User: The target is a NIPSNAP protein from Pseudomonadota, possibly a single domain: MYVERCTYHCLPDRLPALLDRFRNDTLRLFEKHDFRPLGFFVTEFGQNRPELVYLLAWDSLDQRMAAWQAFRADPEWTVARKKSEEDGFLVDAMSNDILIPTDFSPIR

The starting nanobody is: QVQLVESGGGLVQPGRSLRLSCAASGYFWLILRMAWYRQAPGKQRELVASIFLSGDTNYADSVKGRFTISRDNGKNTVYLQMNSLKPEDTAVYYCNVRRGRYWGQGTQVTVSS

In silico complex, binder last:
Amino acid sequence: MYVERCTYHCLPDRLPALLDRFRNDTLRLFEKHDFRPLGFFVTEFGQNRPELVYLLAWDSLDQRMAAWQAFRADPEWTVARKKSEEDGFLVDAMSNDILIPTDFSPIR
Amino acid sequence: QVQLVESGGGLVQPGRSLRLSCAASGYFWLILRMAWYRQAPGKQRELVASIFLSGDTNYADSVKGRFTISRDNGKNTVYLQMNSLKPEDTAVYYCNVRRGRYWGQGTQVTVSS
Repeated sequence: MYVERCTYHCLPDRLPALLDRFRNDTLRLFEKHDFRPLGFFVTEFGQNRPELVYLLAWDSLDQRMAAWQAFRADPEWTVARKKSEEDGFLVDAMSNDILIPTDFSPIR
Repeated sequence: QVQLVESGGGLVQPGRSLRLSCAASGYFWLILRMAWYRQAPGKQRELVASIFLSGDTNYADSVKGRFTISRDNGKNTVYLQMNSLKPEDTAVYYCNVRRGRYWGQGTQVTVSS
């Protein structure tokens, strides 16, 4: 099993709008495309605030690739992203890390 | 493996209420959408209500205003409060996650005089 850590560095004052896109659109699209989120977090302390971090579980990197490709190609996503950014961009930078659980992790 | 267990069905008179519960287990990720479907004899299974992790809900027109779906994310349990029950609500009610991928065994609801 793989865990993908997704990190969105938000522009100043844009985190509420990013979270609203997740509530209203992204969570439904994740369900539609068989994403397996483990948790959604905001950075309380750190030099990269405001920041959203979430974790996804994958059975394989091929599954991950196909799921993200389908998500990005979905017209519902294109519409949701455009709507959320009518007043400017939400995110300045993104990173994705692929993690492997340790043998003592409850999720492995 | 995800397992879904429904409870709370029964025989009731028209106008009365029932509360259905469905507990989900055997998962290690967040269940984004939980739903109730029902199937009357000789009919196709139909969506009754759904609820997302965010709290966003959707209802079939035939139950709007009478049924309320809710969830307890800490217990991974979805509920269906069924008020003002009618004979046409008689069906087996099924709990569902993943758009029909995981189903419970069903609980019978019978509304009759």

Where do they meet?

Expert: The site spans the target's helical stretch from Arg23 to Glu31, the loop from Asp34 to Pro37, and strand residues including Leu38, Phe40 and Ala57. The nanobody's CDR1 covers the area around Pro37, CDR2 faces the helix, and CDR3 reaches Glu31 and Asp34. Numbering is sequential along each chain, not by an antibody scheme. All structures and binding outcomes here are computed, not measured.

User: What does F28N+L32S+R33K do to the binder?

Expert: Phe28 rests on the target's Met1, Leu38 and Ile107, Leu32 on Phe30, Glu31 and Pro37, and Arg33 on Glu31. The variant is predicted to destabilize the complex severely, leaving no reliable pose. Lost hydrophobic packing may contribute, but the substitutions cannot be judged separately.

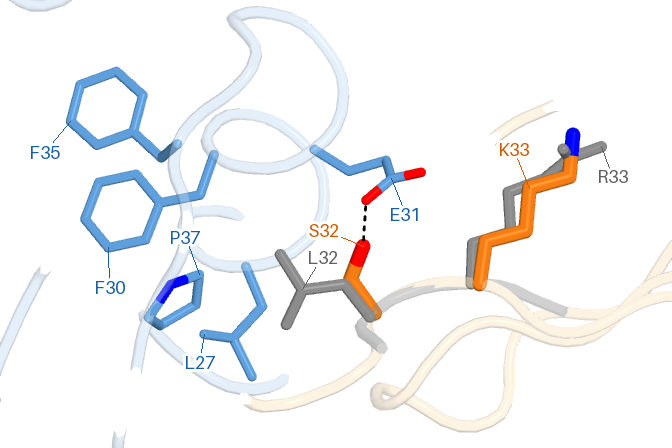
L32S and R33K near the target's Phe30, Glu31 and Pro37, with old side chains gray, new ones orange and target residues blue. The close-ups each come from a single predicted structure, whose polar contacts are dashed; some don't hold up in repeat predictions, and the text doesn't count them.

User: What about D56I?

Expert: Asp56 in CDR2 has no lasting target contact. Predicted affinity increases, making this the best design so far. Ile56 only grazes the target's Arg23 and Asn24, so the contacts explain little; shedding an unpaired charge may help.

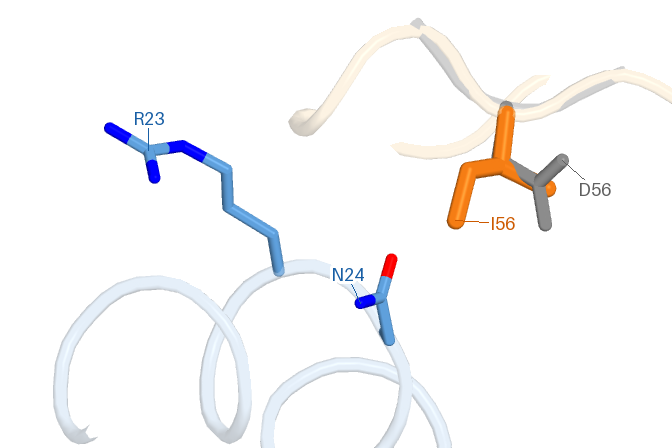
D56I beside the target's Arg23 and Asn24.

User: And W29Y?

Expert: Trp29 in CDR1 lies against the target's Arg36. The substitution is predicted to be tolerated, without a gain, so tryptophan stays. Tyr29 hydrogen-bonds to Arg36 and packs against it, Leu38 and Ala57. Either aromatic ring seems to serve.

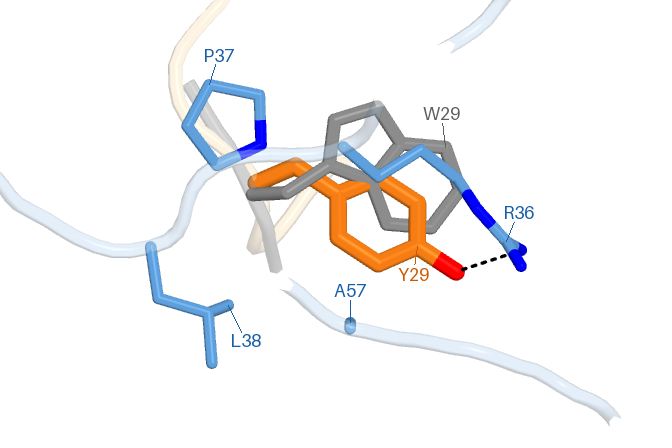
W29Y with the target's Arg36, Leu38 and Ala57.

User: How does F28A+F52L fare?

Expert: Phe28 covers the target's Met1, Leu38, Ala57 and Ile107, while Phe52 in CDR2 meets Arg28 and Glu31. The variant comes out behind in the prediction. Ala28 just brushes Leu38, and Leu52 keeps Arg28 but loses Glu31. Either loss could be responsible.

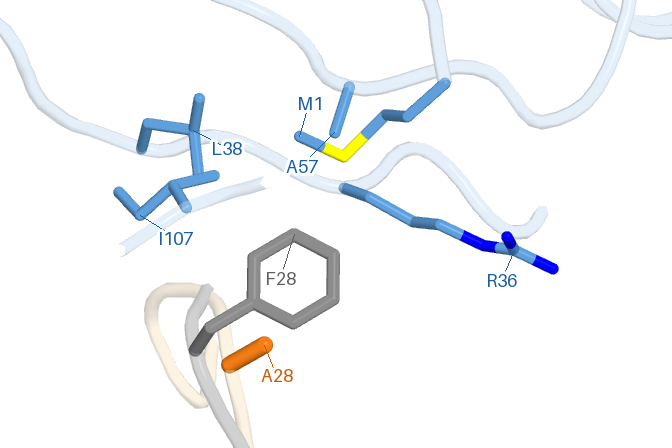
F28A near the target's Met1, Leu38, Ala57 and Ile107.

User: What happens with L30H?

Expert: Leu30 in CDR1 forms a backbone-to-backbone hydrogen bond with the target's Pro37 and packs against Pro37, Leu38 and Phe40. The modelled interface deteriorates sharply. His30 keeps the bond but packs only against Leu38, suggesting that a polar ring fits this hydrophobic patch poorly.

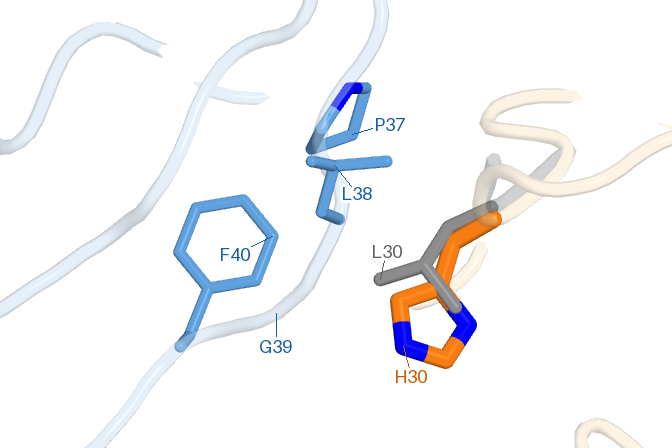
L30H with the target's Pro37, Leu38 and Phe40.

User: And S54R?

Expert: Ser54 in CDR2 touches the target's Arg23 and hydrogen-bonds to its backbone. The substitution is predicted to be highly damaging, and no dependable pose emerges. A long, positive side chain probably crowds the helix and may repel Arg23.

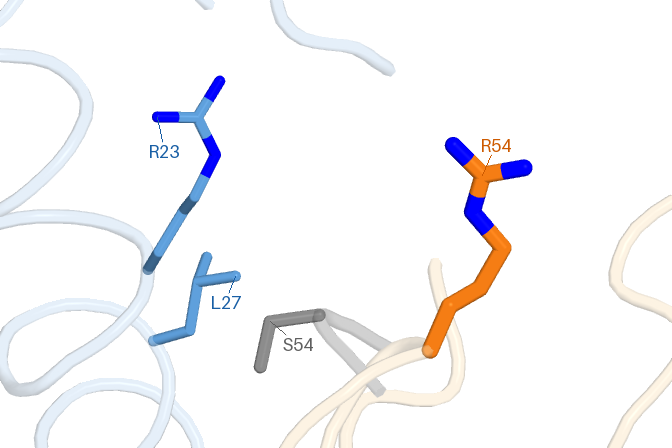
S54R overlaid on the earlier design's pose, by the target's Arg23 and Leu27.

User: What about L32I+S54G?

Expert: Leu32 sits among the target's Leu27, Phe30, Glu31 and Pro37, and Ser54 bonds to the Arg23 backbone. The pair is predicted to stabilize the complex and is carried forward. Ile32 keeps the same partners, while Gly54 skims Arg23 and Leu27. The binder's Leu53 gains contact with Phe40, though its Arg99 loses a salt bridge to Glu31. CDR2 may settle more snugly, but neither substitution alone can take the credit.

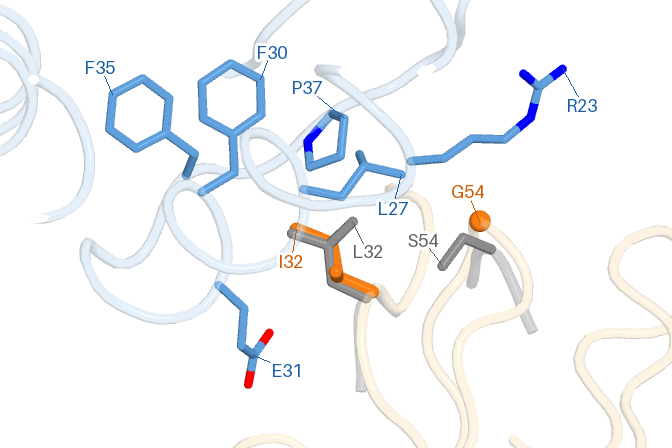
L32I and S54G among the target's Arg23, Leu27, Phe30, Glu31 and Pro37.

User: How does L53Y do?

Expert: Leu53 packs against the target's Leu27 and Phe40. Predicted affinity decreases steeply, with no trustworthy pose. Tyrosine is probably too bulky for the space between helix and strand.

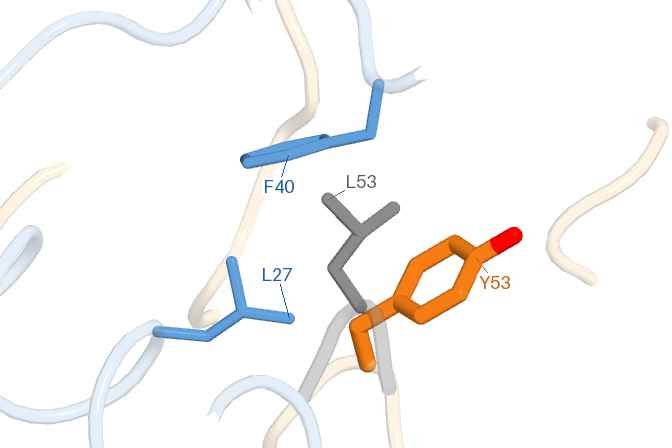
L53Y beside the target's Leu27 and Phe40.

User: What does F28P+F52Y+G100D do?

Expert: Phe28 contacts the target's Met1, Leu38, Ala57 and Ile107, Phe52 contacts Arg28 and Glu31, and Gly100 in CDR3 has no steady partner. The modelled interface improves, giving a new best design so far. Pro28 hardly touches Leu38, but the binder's Trp29 now reaches Met1, Leu38 and Ala57. Tyr52 keeps the same partners, and Asp100 finds none. Tryptophan may be taking over from Phe28, though the individual contributions are unresolved.

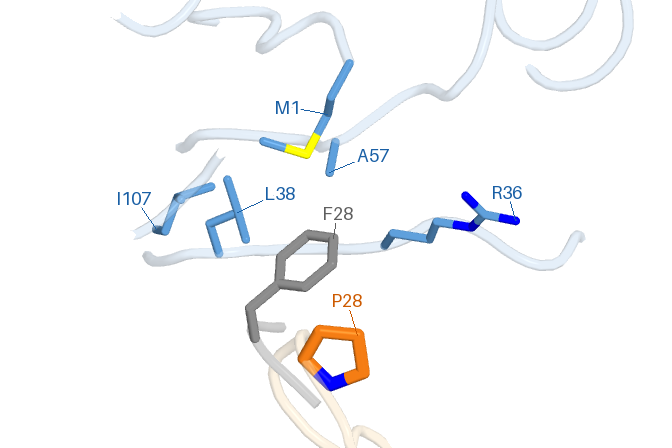
F28P near the target's Met1, Leu38, Ala57 and Ile107.

User: And L30F?

Expert: Leu30 lies on the target's Pro37, Leu38 and Phe40, its backbone bonded to Pro37. The variant comes out far behind in the prediction. Phe30 keeps that bond and packs against Leu38 and Gly39, but no longer against Pro37 or Phe40. Histidine behaves similarly, so ring shape seems a likelier problem than polarity.

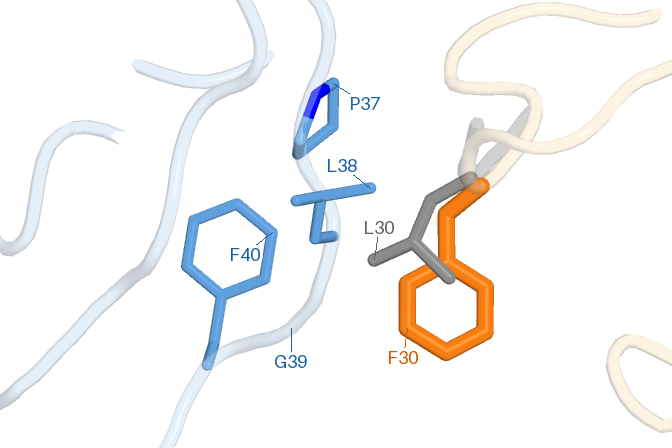
L30F with the target's Pro37, Leu38, Gly39 and Phe40.

User: What happens with I32F+G54S?

Expert: Ile32 nestles among the target's Leu27, Phe30, Glu31 and Pro37, and Gly54 grazes Arg23 and Leu27. The pair is predicted to destabilize the complex greatly, yielding no credible pose. Serine fits at 54 in earlier designs, so crowding by phenylalanine is the likelier cause.

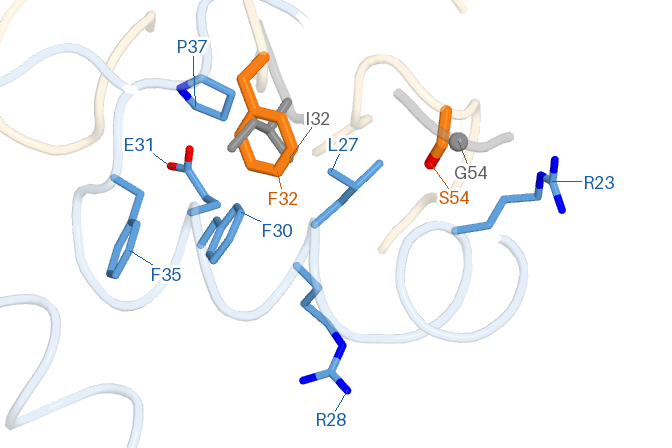
I32F and G54S near the target's Arg23, Leu27, Phe30, Glu31 and Pro37.

User: What about L30K+I32P+Y52N?

Expert: Leu30 and Ile32 flank the target's Pro37, and Tyr52 leans on Arg28 and Glu31. The combination is predicted to be very damaging, and no convincing pose appears. Putting a charge on a hydrophobic patch, constraining the backbone and removing a ring could each contribute.

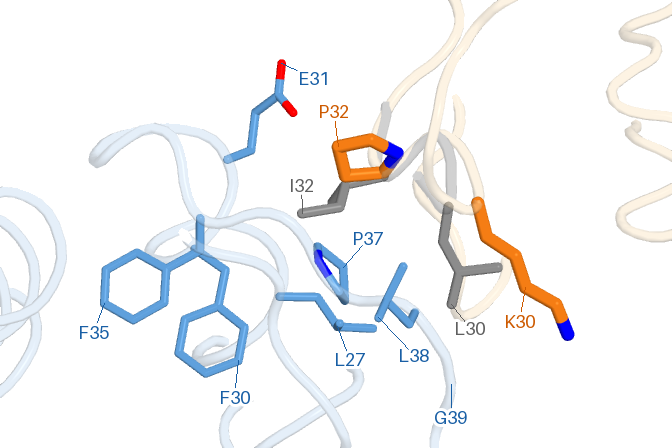
L30K and I32P overlaid on the earlier design's pose, near the target's Phe30, Pro37 and Leu38.

User: How does R98Y fare?

Expert: Arg98 in CDR3 forms a salt bridge with the target's Asp34. Predicted affinity decreases. Tyr98 only brushes Glu31, Asp34 and Arg36, and the binder's Trp29 loses Met1 and Leu38. A neutral ring apparently cannot replace the charge pair.

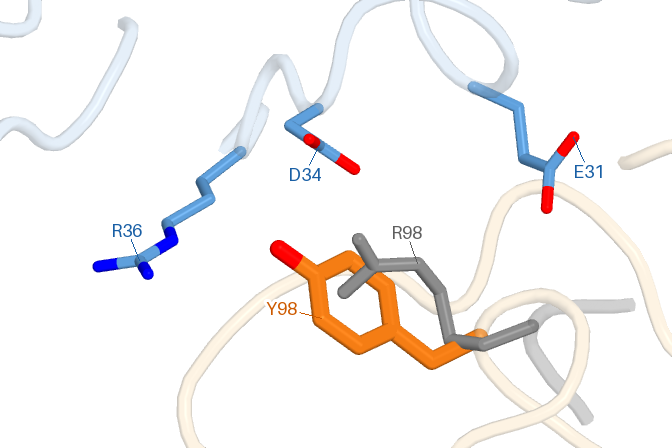
R98Y with the target's Glu31, Asp34 and Arg36.

User: And Y52K+I56L?

Expert: Tyr52 packs against the target's Arg28 and Glu31, and Ile56 against Asn24. The modelled interface deteriorates badly, with no reliable pose. Lysine lacks the ring's flat surface and may repel Arg28, although Leu56 could share the blame.

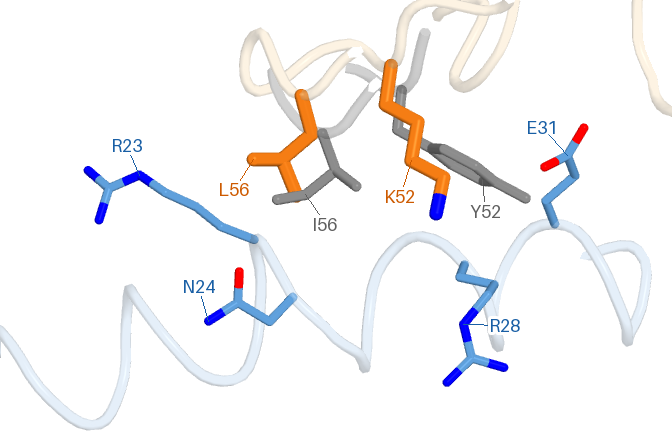
Y52K and I56L by the target's Asn24, Arg28 and Glu31.

User: What does W29Y do with Pro28 next door?

Expert: Trp29 now touches the target's Met1, Arg36, Leu38 and Ala57. The variant comes out about level in the prediction, so tryptophan remains. Tyr29 keeps all but Met1, suggesting that this contact is dispensable.

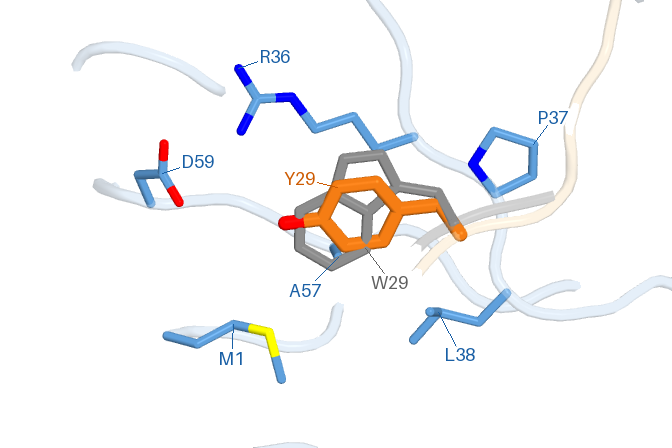
W29Y among the target's Met1, Arg36, Leu38 and Ala57.

User: What about I32L+G54T+R98G?

Expert: Ile32 contacts the target's Leu27, Phe30, Glu31 and Pro37, Gly54 skims Arg23 and Leu27, and Arg98 pairs with Asp34. Predicted affinity decreases markedly. Leu32 keeps those partners and Thr54 packs against Arg23, but Gly98 forfeits the salt bridge. The binder's Leu53 also loses Leu27 and Phe40, and its Arg101 sits near the like-charged Arg36. These effects probably add up.

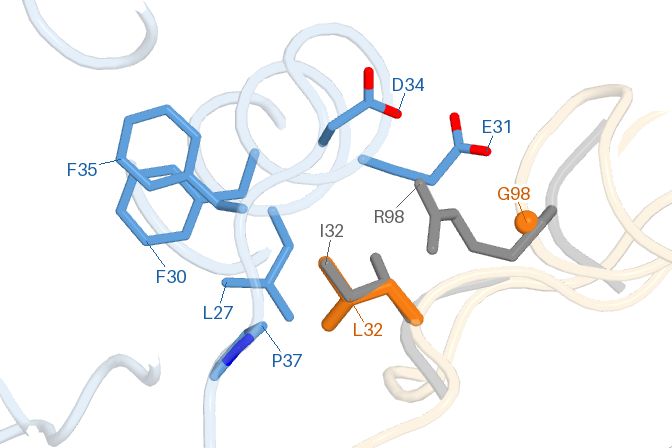
I32L and R98G near the target's Phe30, Glu31, Asp34 and Pro37.

User: How does L53V+R101K do?

Expert: Leu53 spans the target's Leu27 and Phe40, while Arg101 in CDR3 scarcely touches Asp34. The pair is predicted to be damaging. Val53 reaches only Leu27, Lys101 has no lasting contact, and the binder's Leu30 loses Leu38. Valine may be too short, though its effect is not isolated.

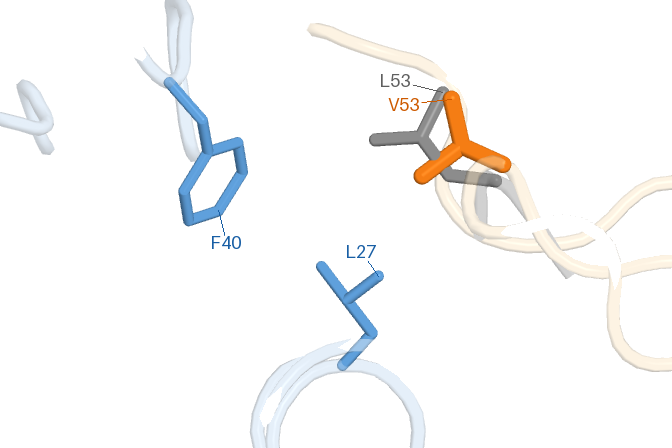
L53V beside the target's Leu27 and Phe40.

User: And L30V?

Expert: Leu30 packs against the target's Pro37, Leu38 and Phe40 and bonds to the Pro37 backbone. Predicted affinity is essentially unchanged, so leucine stays. Val30 loses Phe40 but keeps the bond, Leu38 and, unlike the rings, the packing against Pro37, which may be what matters most.

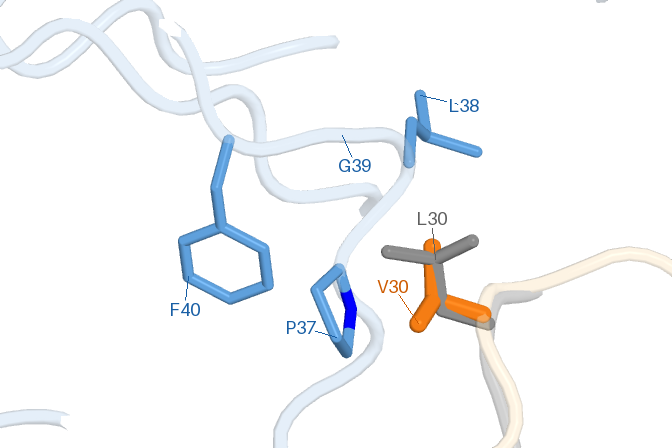
L30V with the target's Pro37, Leu38 and Phe40.

User: Which design is best overall?

Expert: The one carrying F28P+L32I+F52Y+S54G+D56I+G100D comes out far ahead of the start in the prediction, with a confidently modelled interface: QVQLVESGGGLVQPGRSLRLSCAASGYPWLIIRMAWYRQAPGKQRELVASIYLGGITNYADSVKGRFTISRDNGKNTVYLQMNSLKPEDTAVYYCNVRRDRYWGQGTQVTVSS

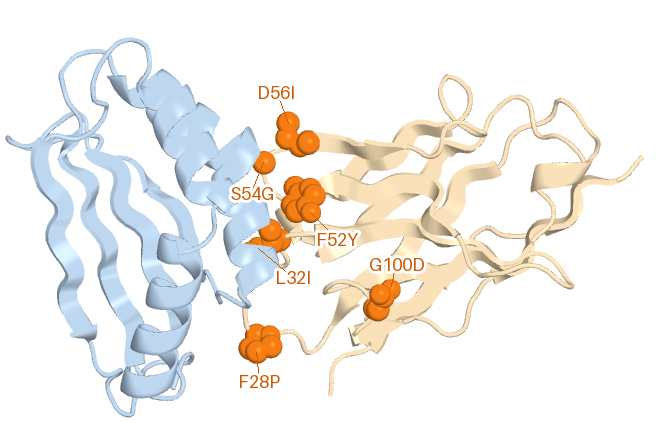
The final complex, with the target pale blue, the binder pale orange and side chains that differ from the start as orange spheres.

User: What does this target want from a binder?

Expert: The predictions favor a closely fitted aliphatic center. That means leucine or valine at binder position 30, packed against and backbone-bonded to the target's Pro37; isoleucine or leucine at 32, against Leu27, Phe30, Glu31 and Pro37; and leucine at 53, spanning Leu27 and Phe40.

Around that center, they favor tryptophan or tyrosine at 29 over Arg36 and Leu38, an aromatic ring at 52 against Arg28 and Glu31, a small residue at 54, isoleucine at 56 by Asn24, and arginine at 98 paired with Asp34. The binder's Arg33 also rests on Glu31, while position 28 need not be large.

They disfavor rings at 30 and 53, and probably 32, along with arginine at 54 and loss of the Asp34 salt bridge. The preferences at 28, 32 and 52 are less certain, since those positions change only in combinations.